Side-chain swaps in a minibinder against a DUF5133 domain-containing protein

Target, an Actinomycetes DUF5133 domain-containing protein (possibly a single domain of it): MTSVVLLPAKAVVSRQLDEYRAWERLLVADPADRVVRTHFENTAYTLCVLMGECTARAAAEAAERYLRPRTTRRPRPAPSRSRPAPDPRGR

Starting minibinder, 90 residues: SLREELEEAARKFHRKLIELGREAGVSPEGPYRIQQGKVRLVRVAGDKEAIRDIKRVIREEIDEVFKENPEAREELKELLEELVEAAEAQ

Structure prediction before any mutation:
Amino acid sequence: MTSVVLLPAKAVVSRQLDEYRAWERLLVADPADRVVRTHFENTAYTLCVLMGECTARAAAEAAERYLRPRTTRRPRPAPSRSRPAPDPRGR
Amino acid sequence: SLREELEEAARKFHRKLIELGREAGVSPEGPYRIQQGKVRLVRVAGDKEAIRDIKRVIREEIDEVFKENPEAREELKELLEELVEAAEAQ
Repeated sequence: MTSVVLLPAKAVVSRQLDEYRAWERLLVADPADRVVRTHFENTAYTLCVLMGECTARAAAEAAERYLRPRTTRRPRPAPSRSRPAPDPRGR
Repeated sequence: SLREELEEAARKFHRKLIELGREAGVSPEGPYRIQQGKVRLVRVAGDKEAIRDIKRVIREEIDEVFKENPEAREELKELLEELVEAAEAQ
């Protein structure tokens, strides 16, 4: 049937990561806002559950890895570049 | 439709799992395993024997993860029954 570990749909992961990042930005802008903090904490926990990680940082990193193209070898070199500088899709 | 009912039951289960896991303060690892079981259950919808086997596994995980939270266990098992009924109807 399926493997022991099922990977979540990429669209679901992408949406959850975007929500996490959006609330993270709002929290940074207003760290004392309890409503913002609650939403951030909920999206962080949800992302952790989705990715199977224990911290929001690890979960976000896992989501980013999961969403980038898996192989570093590309069929065509056209957009191929040396390692992306500060791009989260770097190796 | 039957498909929409299944998807709604799965979303309801997911939302409550997250809420109860966070409220209980359990490590996300537990809810992750339960969520994996839910995904498997949805994928085998219509296959009563597979559904029964997966339901048993999910119930065992709920008992383990929420062993100190009897109300959470009961609530999740109730929602699991709704999800199973929807999956069996496919």

The target site combined a helical face, bearing Asn42, Tyr45, Thr46, Cys48, Val49 and Met51, with loop segments around Leu6 and from Gly52 to Cys54. The binder covered the helical face with Ile18 and Arg22 from its first helix and Pro28 and Pro31 from its second. Other residues of the second helix reached the target's loops.

The structures were computed, and every effect on binding should be read as a prediction drawn from them, not as a measurement. All swaps were made in the binder, and each step was compared with the running best.

1. E29R/V39E replaced a glutamate lying against target Cys54 and a valine against target Leu6. The result was a large predicted gain, and the variant became the running best. Both new side chains kept the same partners, so the contacts did not explain the change. A positive charge may have suited the neighborhood of target Glu53, although no salt bridge appeared and neither swap was tested alone.

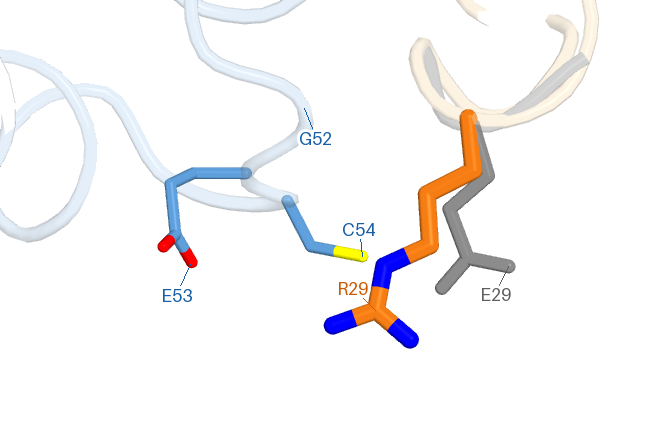
E29R beside target Gly52, Glu53 and Cys54, with the old side chain gray, the new one orange and target residues blue. The close-ups each come from a single predicted structure, whose polar contacts are dashed; some don't hold up in repeat predictions, and the text doesn't count them.

2. R29W/R40Y put aromatic rings in place of two arginines, one touching target Cys54 and the other by then hydrogen-bonded to the backbone of target Val4. The variant ranked far lower and was dropped. The binder shifted, with Trp29 only grazing target Gly52 and Cys54 and Tyr40 resting on target Leu6. The rings probably could not repay the lost hydrogen bond and charges.

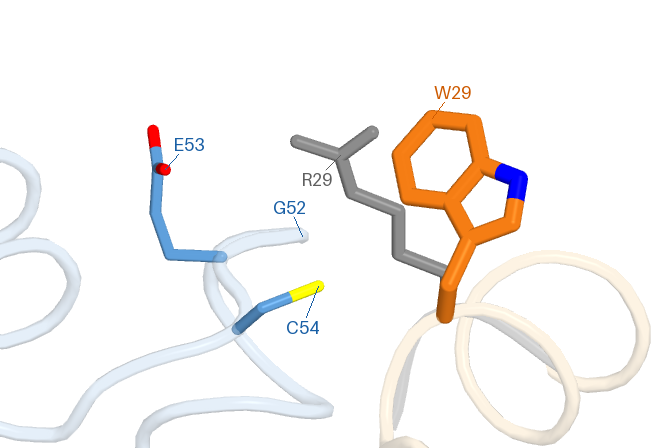
R29W with target Gly52, Glu53 and Cys54.

3. V26P/P28W altered a loop valine whose backbone hydrogen-bonded to target Tyr45, and a proline seated on target Tyr45, Cys48 and Val49. The pair was predicted to be severely damaging and was not kept. No reliable arrangement of the complex emerged. Proline lacks an amide hydrogen and may have distorted the loop, while tryptophan may have overfilled the seat.

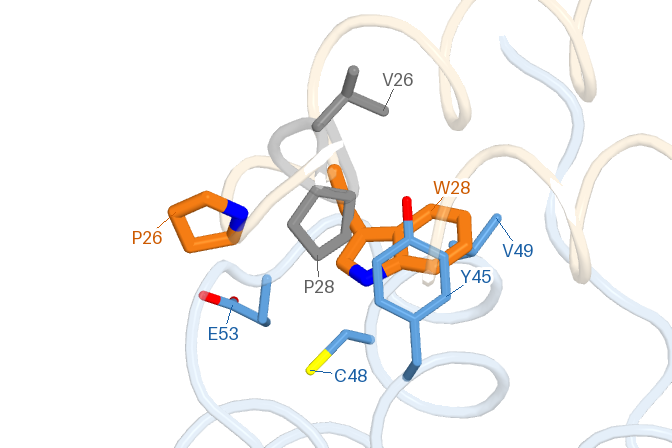
V26P/P28W laid onto the earlier pose, with target Tyr45, Cys48 and Val49.

4. G21W/Q36Y changed two hydrogen-bonding residues: Gly21 bonded through its backbone to target Tyr45, and Gln36 to the backbone of target Leu6. Predicted binding was greatly reduced, and the running best stood. The binder could not be placed with confidence. Either ring might have obstructed the close approach that a hydrogen bond requires.

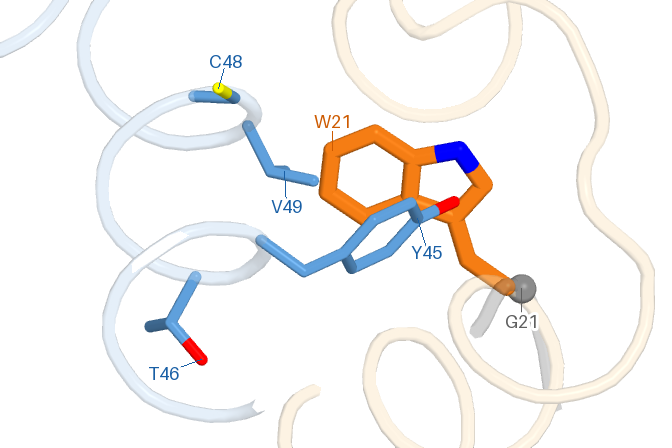
G21W superimposed on the earlier pose, near target Tyr45, Thr46, Cys48 and Val49.

5. E39M/K77E exchanged the glutamate on target Leu6 and a fourth-helix lysine that had no consistent target contact. This design ranked higher and became the running best. Met39 still lay on target Leu6, and Glu77 found no steady partner. A flexible, nonpolar chain plausibly suited leucine better than a carboxylate did, though the charge reversal at position 77 may also have contributed.

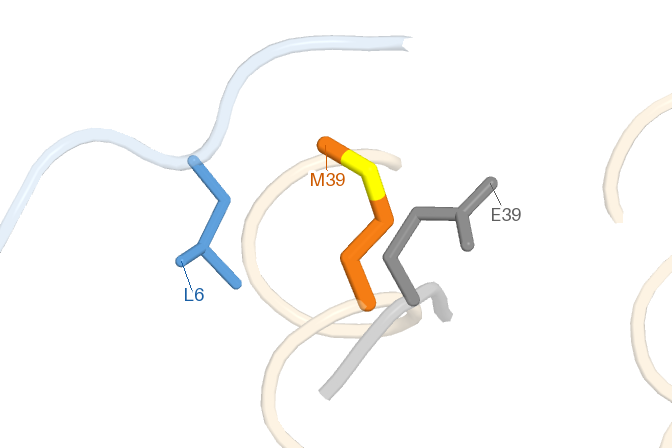
E39M next to target Leu6.

6. Q36E/R43G involved two partners of target Leu6, the glutamine bonded to its backbone and an arginine lying against it. A large predicted loss followed, and neither swap was retained. Glu36 scarcely reached the leucine, and Gly43 had no lasting contact. Glutamate lacks the hydrogen-bond donor of glutamine's amide, which could explain the missing bond; glycine may also have loosened the helix.

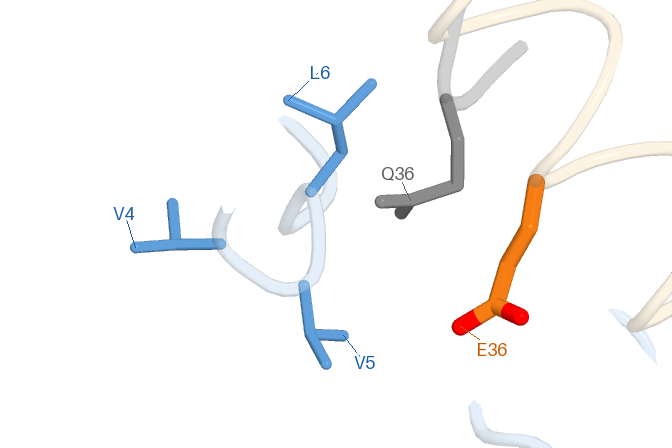
Q36E alongside target Val4, Val5 and Leu6.

7. R22A/P28A placed alanines where arginine had met target Asn42 and Tyr45 and proline had met target Tyr45, Cys48 and Val49. The variant ranked far below the running best. Ala22 kept only target Tyr45, and Ala28 no longer reached target Val49. Thinner coverage of the helical face was the likely cost.

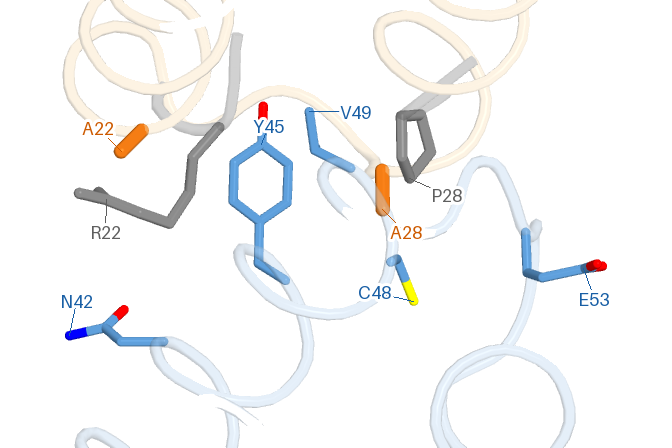
R22A/P28A facing target Asn42, Tyr45, Cys48 and Val49.

8. P31G/Q36L replaced the proline on target Val49 and the glutamine bonded to target Leu6. Predicted binding fell sharply, so the variant was set aside. Gly31 merely brushed the valine, and Leu36 touched the leucine without a hydrogen bond. New contacts from binder Ile18 to target Tyr45 and from binder Met39 to target Leu7 apparently did not compensate.

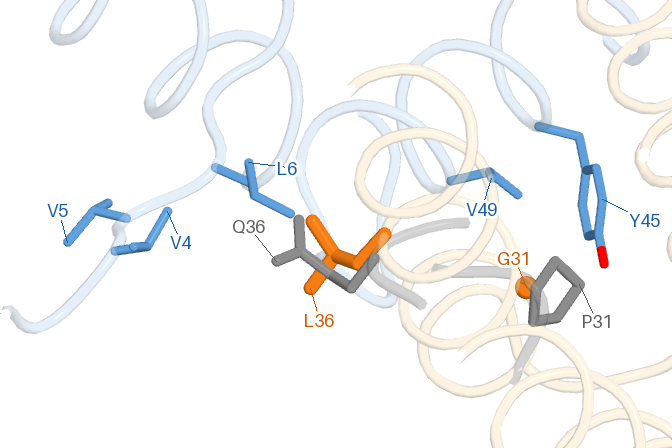
P31G/Q36L with target Val4, Val5, Leu6, Tyr45 and Val49.

9. I18V/R29K changed the isoleucine on target Thr46 and Val49 and the arginine on target Cys54. The pair was predicted to be tolerated, with binding essentially unchanged, and the running best was retained. Both positions kept their partners, while Val18 added target Tyr45 and Lys29 touched target Gly52 and hydrogen-bonded to its backbone. Preserving a branched aliphatic group and a positive charge was probably sufficient.

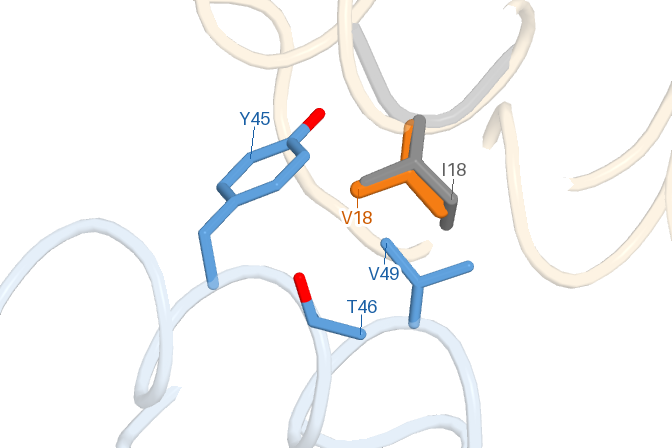
I18V against target Tyr45, Thr46 and Val49.

10. I18Y/Y32M exchanged the same isoleucine, on target Thr46 and Val49, and a tyrosine spanning target Val49, Met51 and Gly52. The design ranked much lower and was discarded. Its position on the target was uncertain. Tyrosine may have been too bulky at position 18, or methionine may have lacked the broad surface of a ring at position 32.

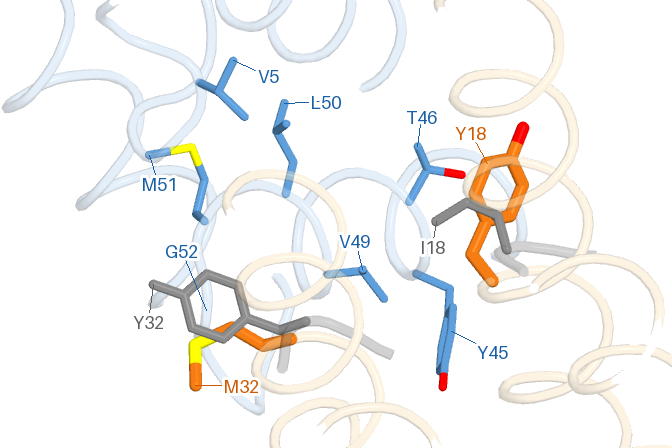
I18Y/Y32M among target Thr46, Val49, Met51 and Gly52.

11. Q36D/R43G returned to the glutamine bonded to the backbone of target Leu6 and the arginine resting on that residue. The predicted loss was large, leaving the running best in place. Unlike the glutamate version in step 6, this variant yielded no dependable complex. Aspartate likewise lacks a side-chain donor, and its shorter reach may have further unsettled the fit.

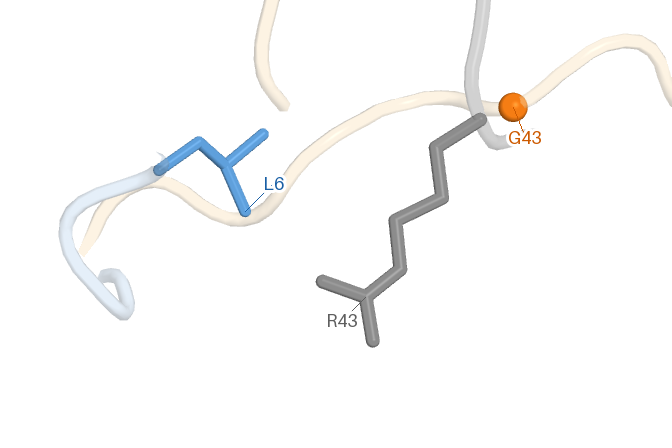
R43G overlaid on the earlier pose, beside target Leu6.

12. M39E/R43Y altered a methionine and an arginine that both lay against target Leu6. Together they were predicted to be highly damaging and were not carried forward. The modeled placement was too doubtful to assign contacts. A preference for methionine over glutamate would agree with step 5, but Tyr43 could equally have been responsible.

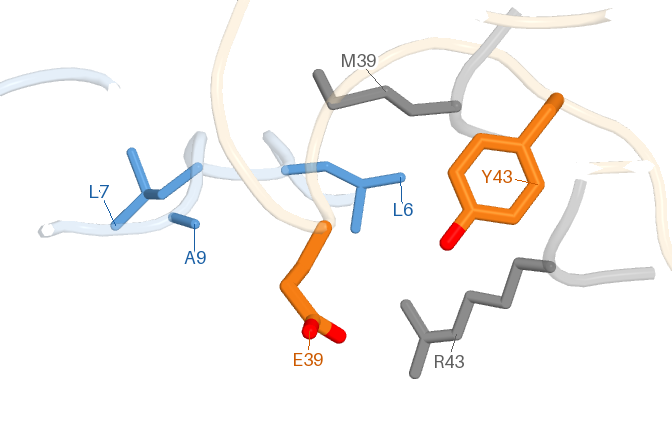
M39E/R43Y laid onto the earlier pose, with target Leu6, Leu7 and Ala9.

13. R22K/R29E replaced the arginine on target Asn42 and Tyr45 and the arginine on target Cys54. Predicted binding was reduced, and the running best held. Lys22 kept its partners and added a salt bridge to target Glu41, whereas Glu29 made only marginal contact with target Cys54. Read with step 1, this suggested that a negative charge was unfavorable at position 29, though a cost from Lys22 could not be excluded.

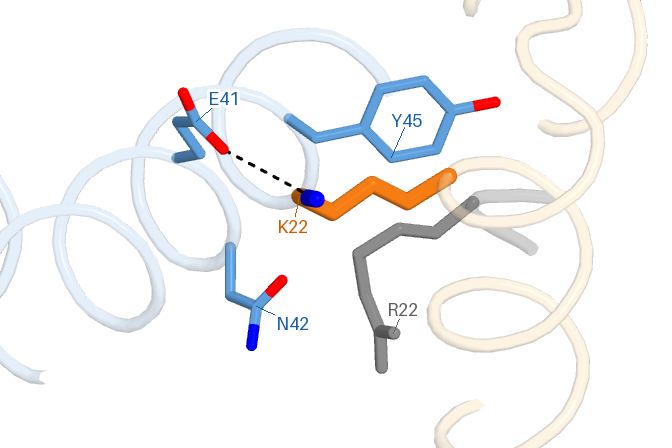
R22K near target Glu41, Asn42 and Tyr45.

14. Y32W/V44D changed the tyrosine over target Val49, Met51 and Gly52 and a second-helix valine without a regular target partner. Predicted binding improved, making this the running best. Trp32 kept target Val49 and Gly52 and traded Met51 for Val5, while Asp44 made no persistent contact. The larger indole ring may have helped by bridging the target's helix and its N-terminal loop, although an indirect effect of Asp44 remained possible.

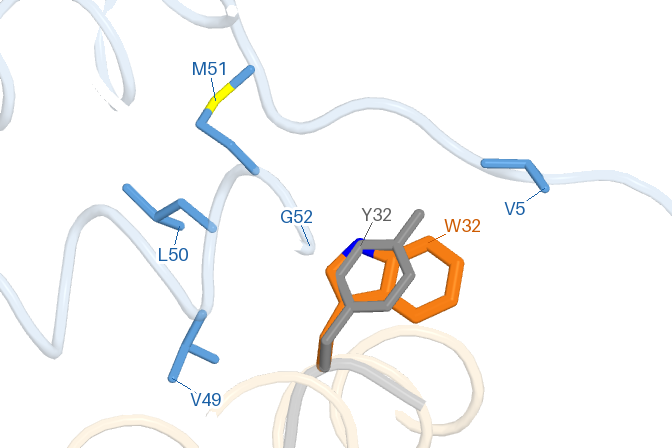
Y32W among target Val5, Val49, Met51 and Gly52.

15. P28A/Q36L exchanged the proline on target Tyr45, Cys48 and Val49 and the glutamine bonded to target Leu6. The variant ranked far lower and was rejected. No trustworthy binding geometry was found. Steps 7 and 8 suggested that it had given up both a contact with target Val49 and the hydrogen bond, weakening two separate parts of the interface.

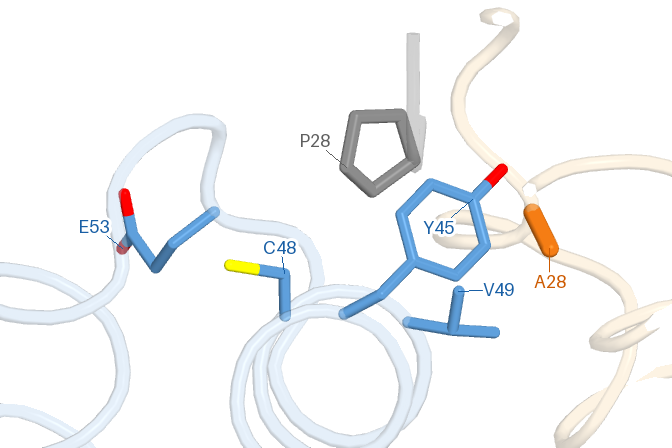
P28A superimposed on the earlier pose, with target Tyr45, Cys48 and Val49.

16. P28I/R40Q replaced that proline on the target's helical face together with Arg40, which now lay on target Leu6. The outcome was a heavy predicted loss, and the running best stayed. The binder's placement was unresolved. Nonpolar character alone may not have substituted for proline's compact ring, or glutamine may have covered the leucine less well than arginine.

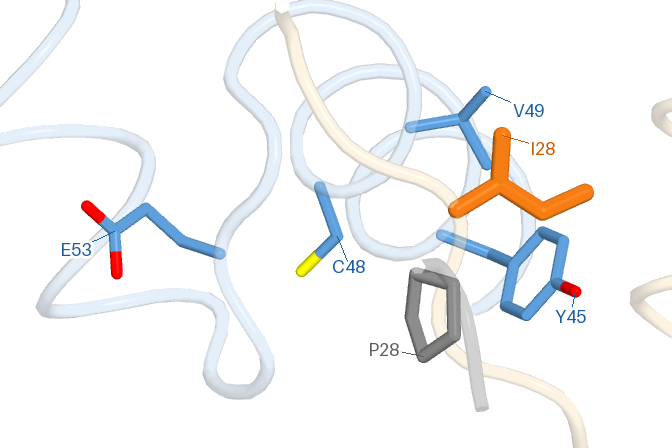
P28I overlaid on the earlier pose, near target Tyr45, Cys48 and Val49.

17. W32Y/M39V restored the starting residues where tryptophan touched target Val5, Val49 and Gly52 and methionine touched target Leu6. Predicted binding was strongly reduced, and the reversions were dropped. Tyr32 regained target Met51 but lost Val5, while Val39 remained on target Leu6. The smaller side chains probably offered less surface to the target's N-terminal loop, in keeping with steps 5 and 14.

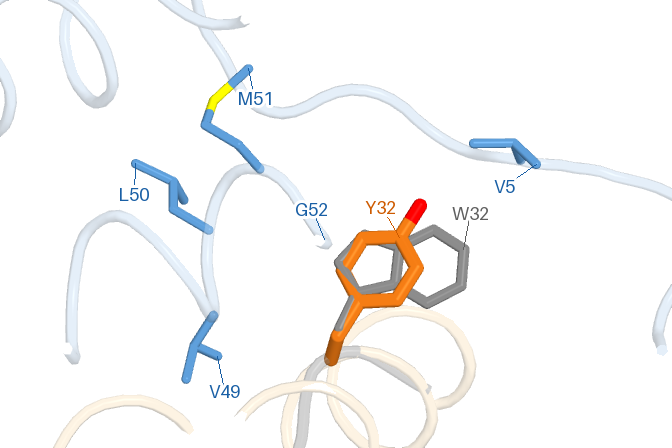
W32Y with target Val5, Val49, Met51 and Gly52.

18. P28H/R40N changed the proline over target Tyr45, Cys48 and Val49 and the arginine on target Leu6. This design ranked far beneath the running best. His28 left target Tyr45, kept Cys48 and Val49, and spread across Gly52 to Cys54, hydrogen-bonding to the backbone of Glu53. Binder Arg29 lost target Cys54, and Asn40 only skimmed target Thr2 and Leu6. The new contacts seemed to come at the expense of more useful ones.

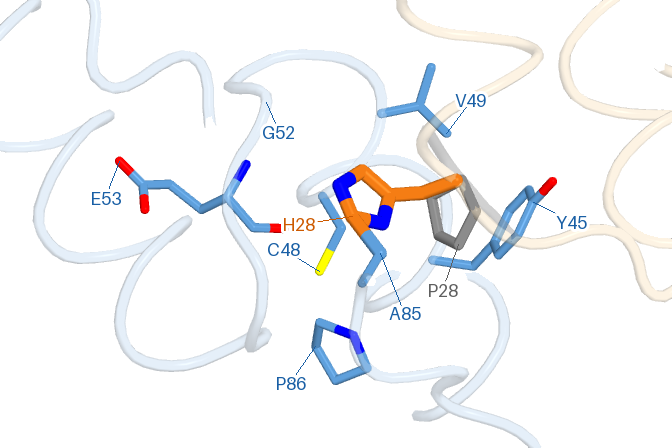
P28H with the old binder laid onto the new pose, showing target Tyr45, Cys48, Val49, Gly52 and Glu53.

19. P28G/P31G substituted glycine for both prolines on target Val49, the first of which also touched target Tyr45 and Cys48. The combination was predicted to be very damaging and was not adopted. Modeling gave no convincing complex. Removing the rings probably cost both nonpolar surface and rigidity at the start of the binder's second helix.

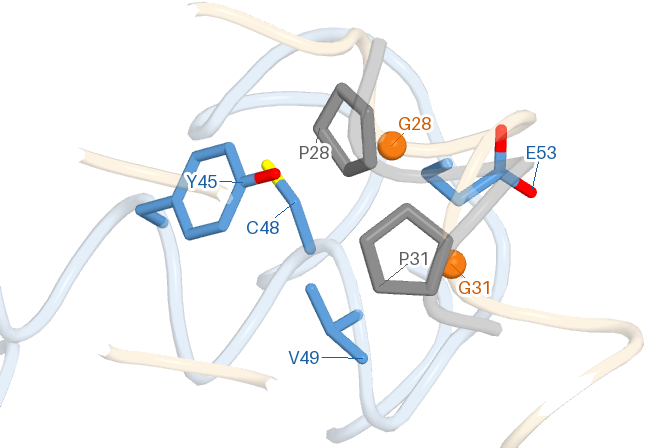
P28G/P31G laid onto the earlier pose, facing target Tyr45, Cys48 and Val49.

The best design overall came from step 14. It carried E29R/Y32W/V39M/V44D/K77E and ranked far higher than the starting binder.

Final sequence: SLREELEEAARKFHRKLIELGREAGVSPRGPWRIQQGKMRLVRDAGDKEAIRDIKRVIREEIDEVFKENPEAREELEELLEELVEAAEAQ

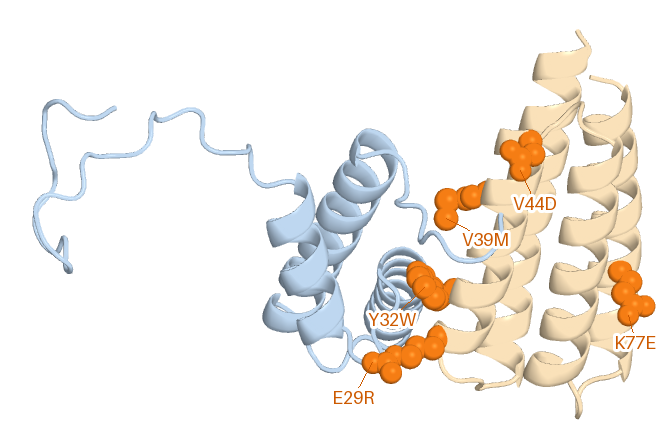
The whole final complex, with the target pale blue, the binder pale orange and side chains that differ from the start as orange spheres.

The predictions favor a binder that fits closely over target Tyr45 and Val49 while also holding the loop around target Leu6. Because the swaps came in pairs, preferences at single positions are inferences. On the helical face, the favored binder has prolines at 28 and 31, a branched aliphatic residue at 18 and a long side chain at 22, where arginine hydrogen-bonded to target Asn42 in the final model. It also keeps Gly21 and Val26, whose backbones bonded to target Tyr45.

Toward the target's loops, the predictions favor tryptophan at binder position 32 to span target Val5 and Val49, glutamine at 36 to bond to the backbone of target Leu6, and methionine at 39 with arginines at 40 and 43 near that leucine. Position 29, beside target Cys54, appears to suit arginine or lysine. Swaps to avoid are those that accompanied predicted losses: replacing Pro28, Pro31 or Gln36, placing large rings at 18, 21 or 29, and returning glutamate to 29 or putting it in place of Met39. An added hydrogen bond or salt bridge did not by itself ensure a predicted gain.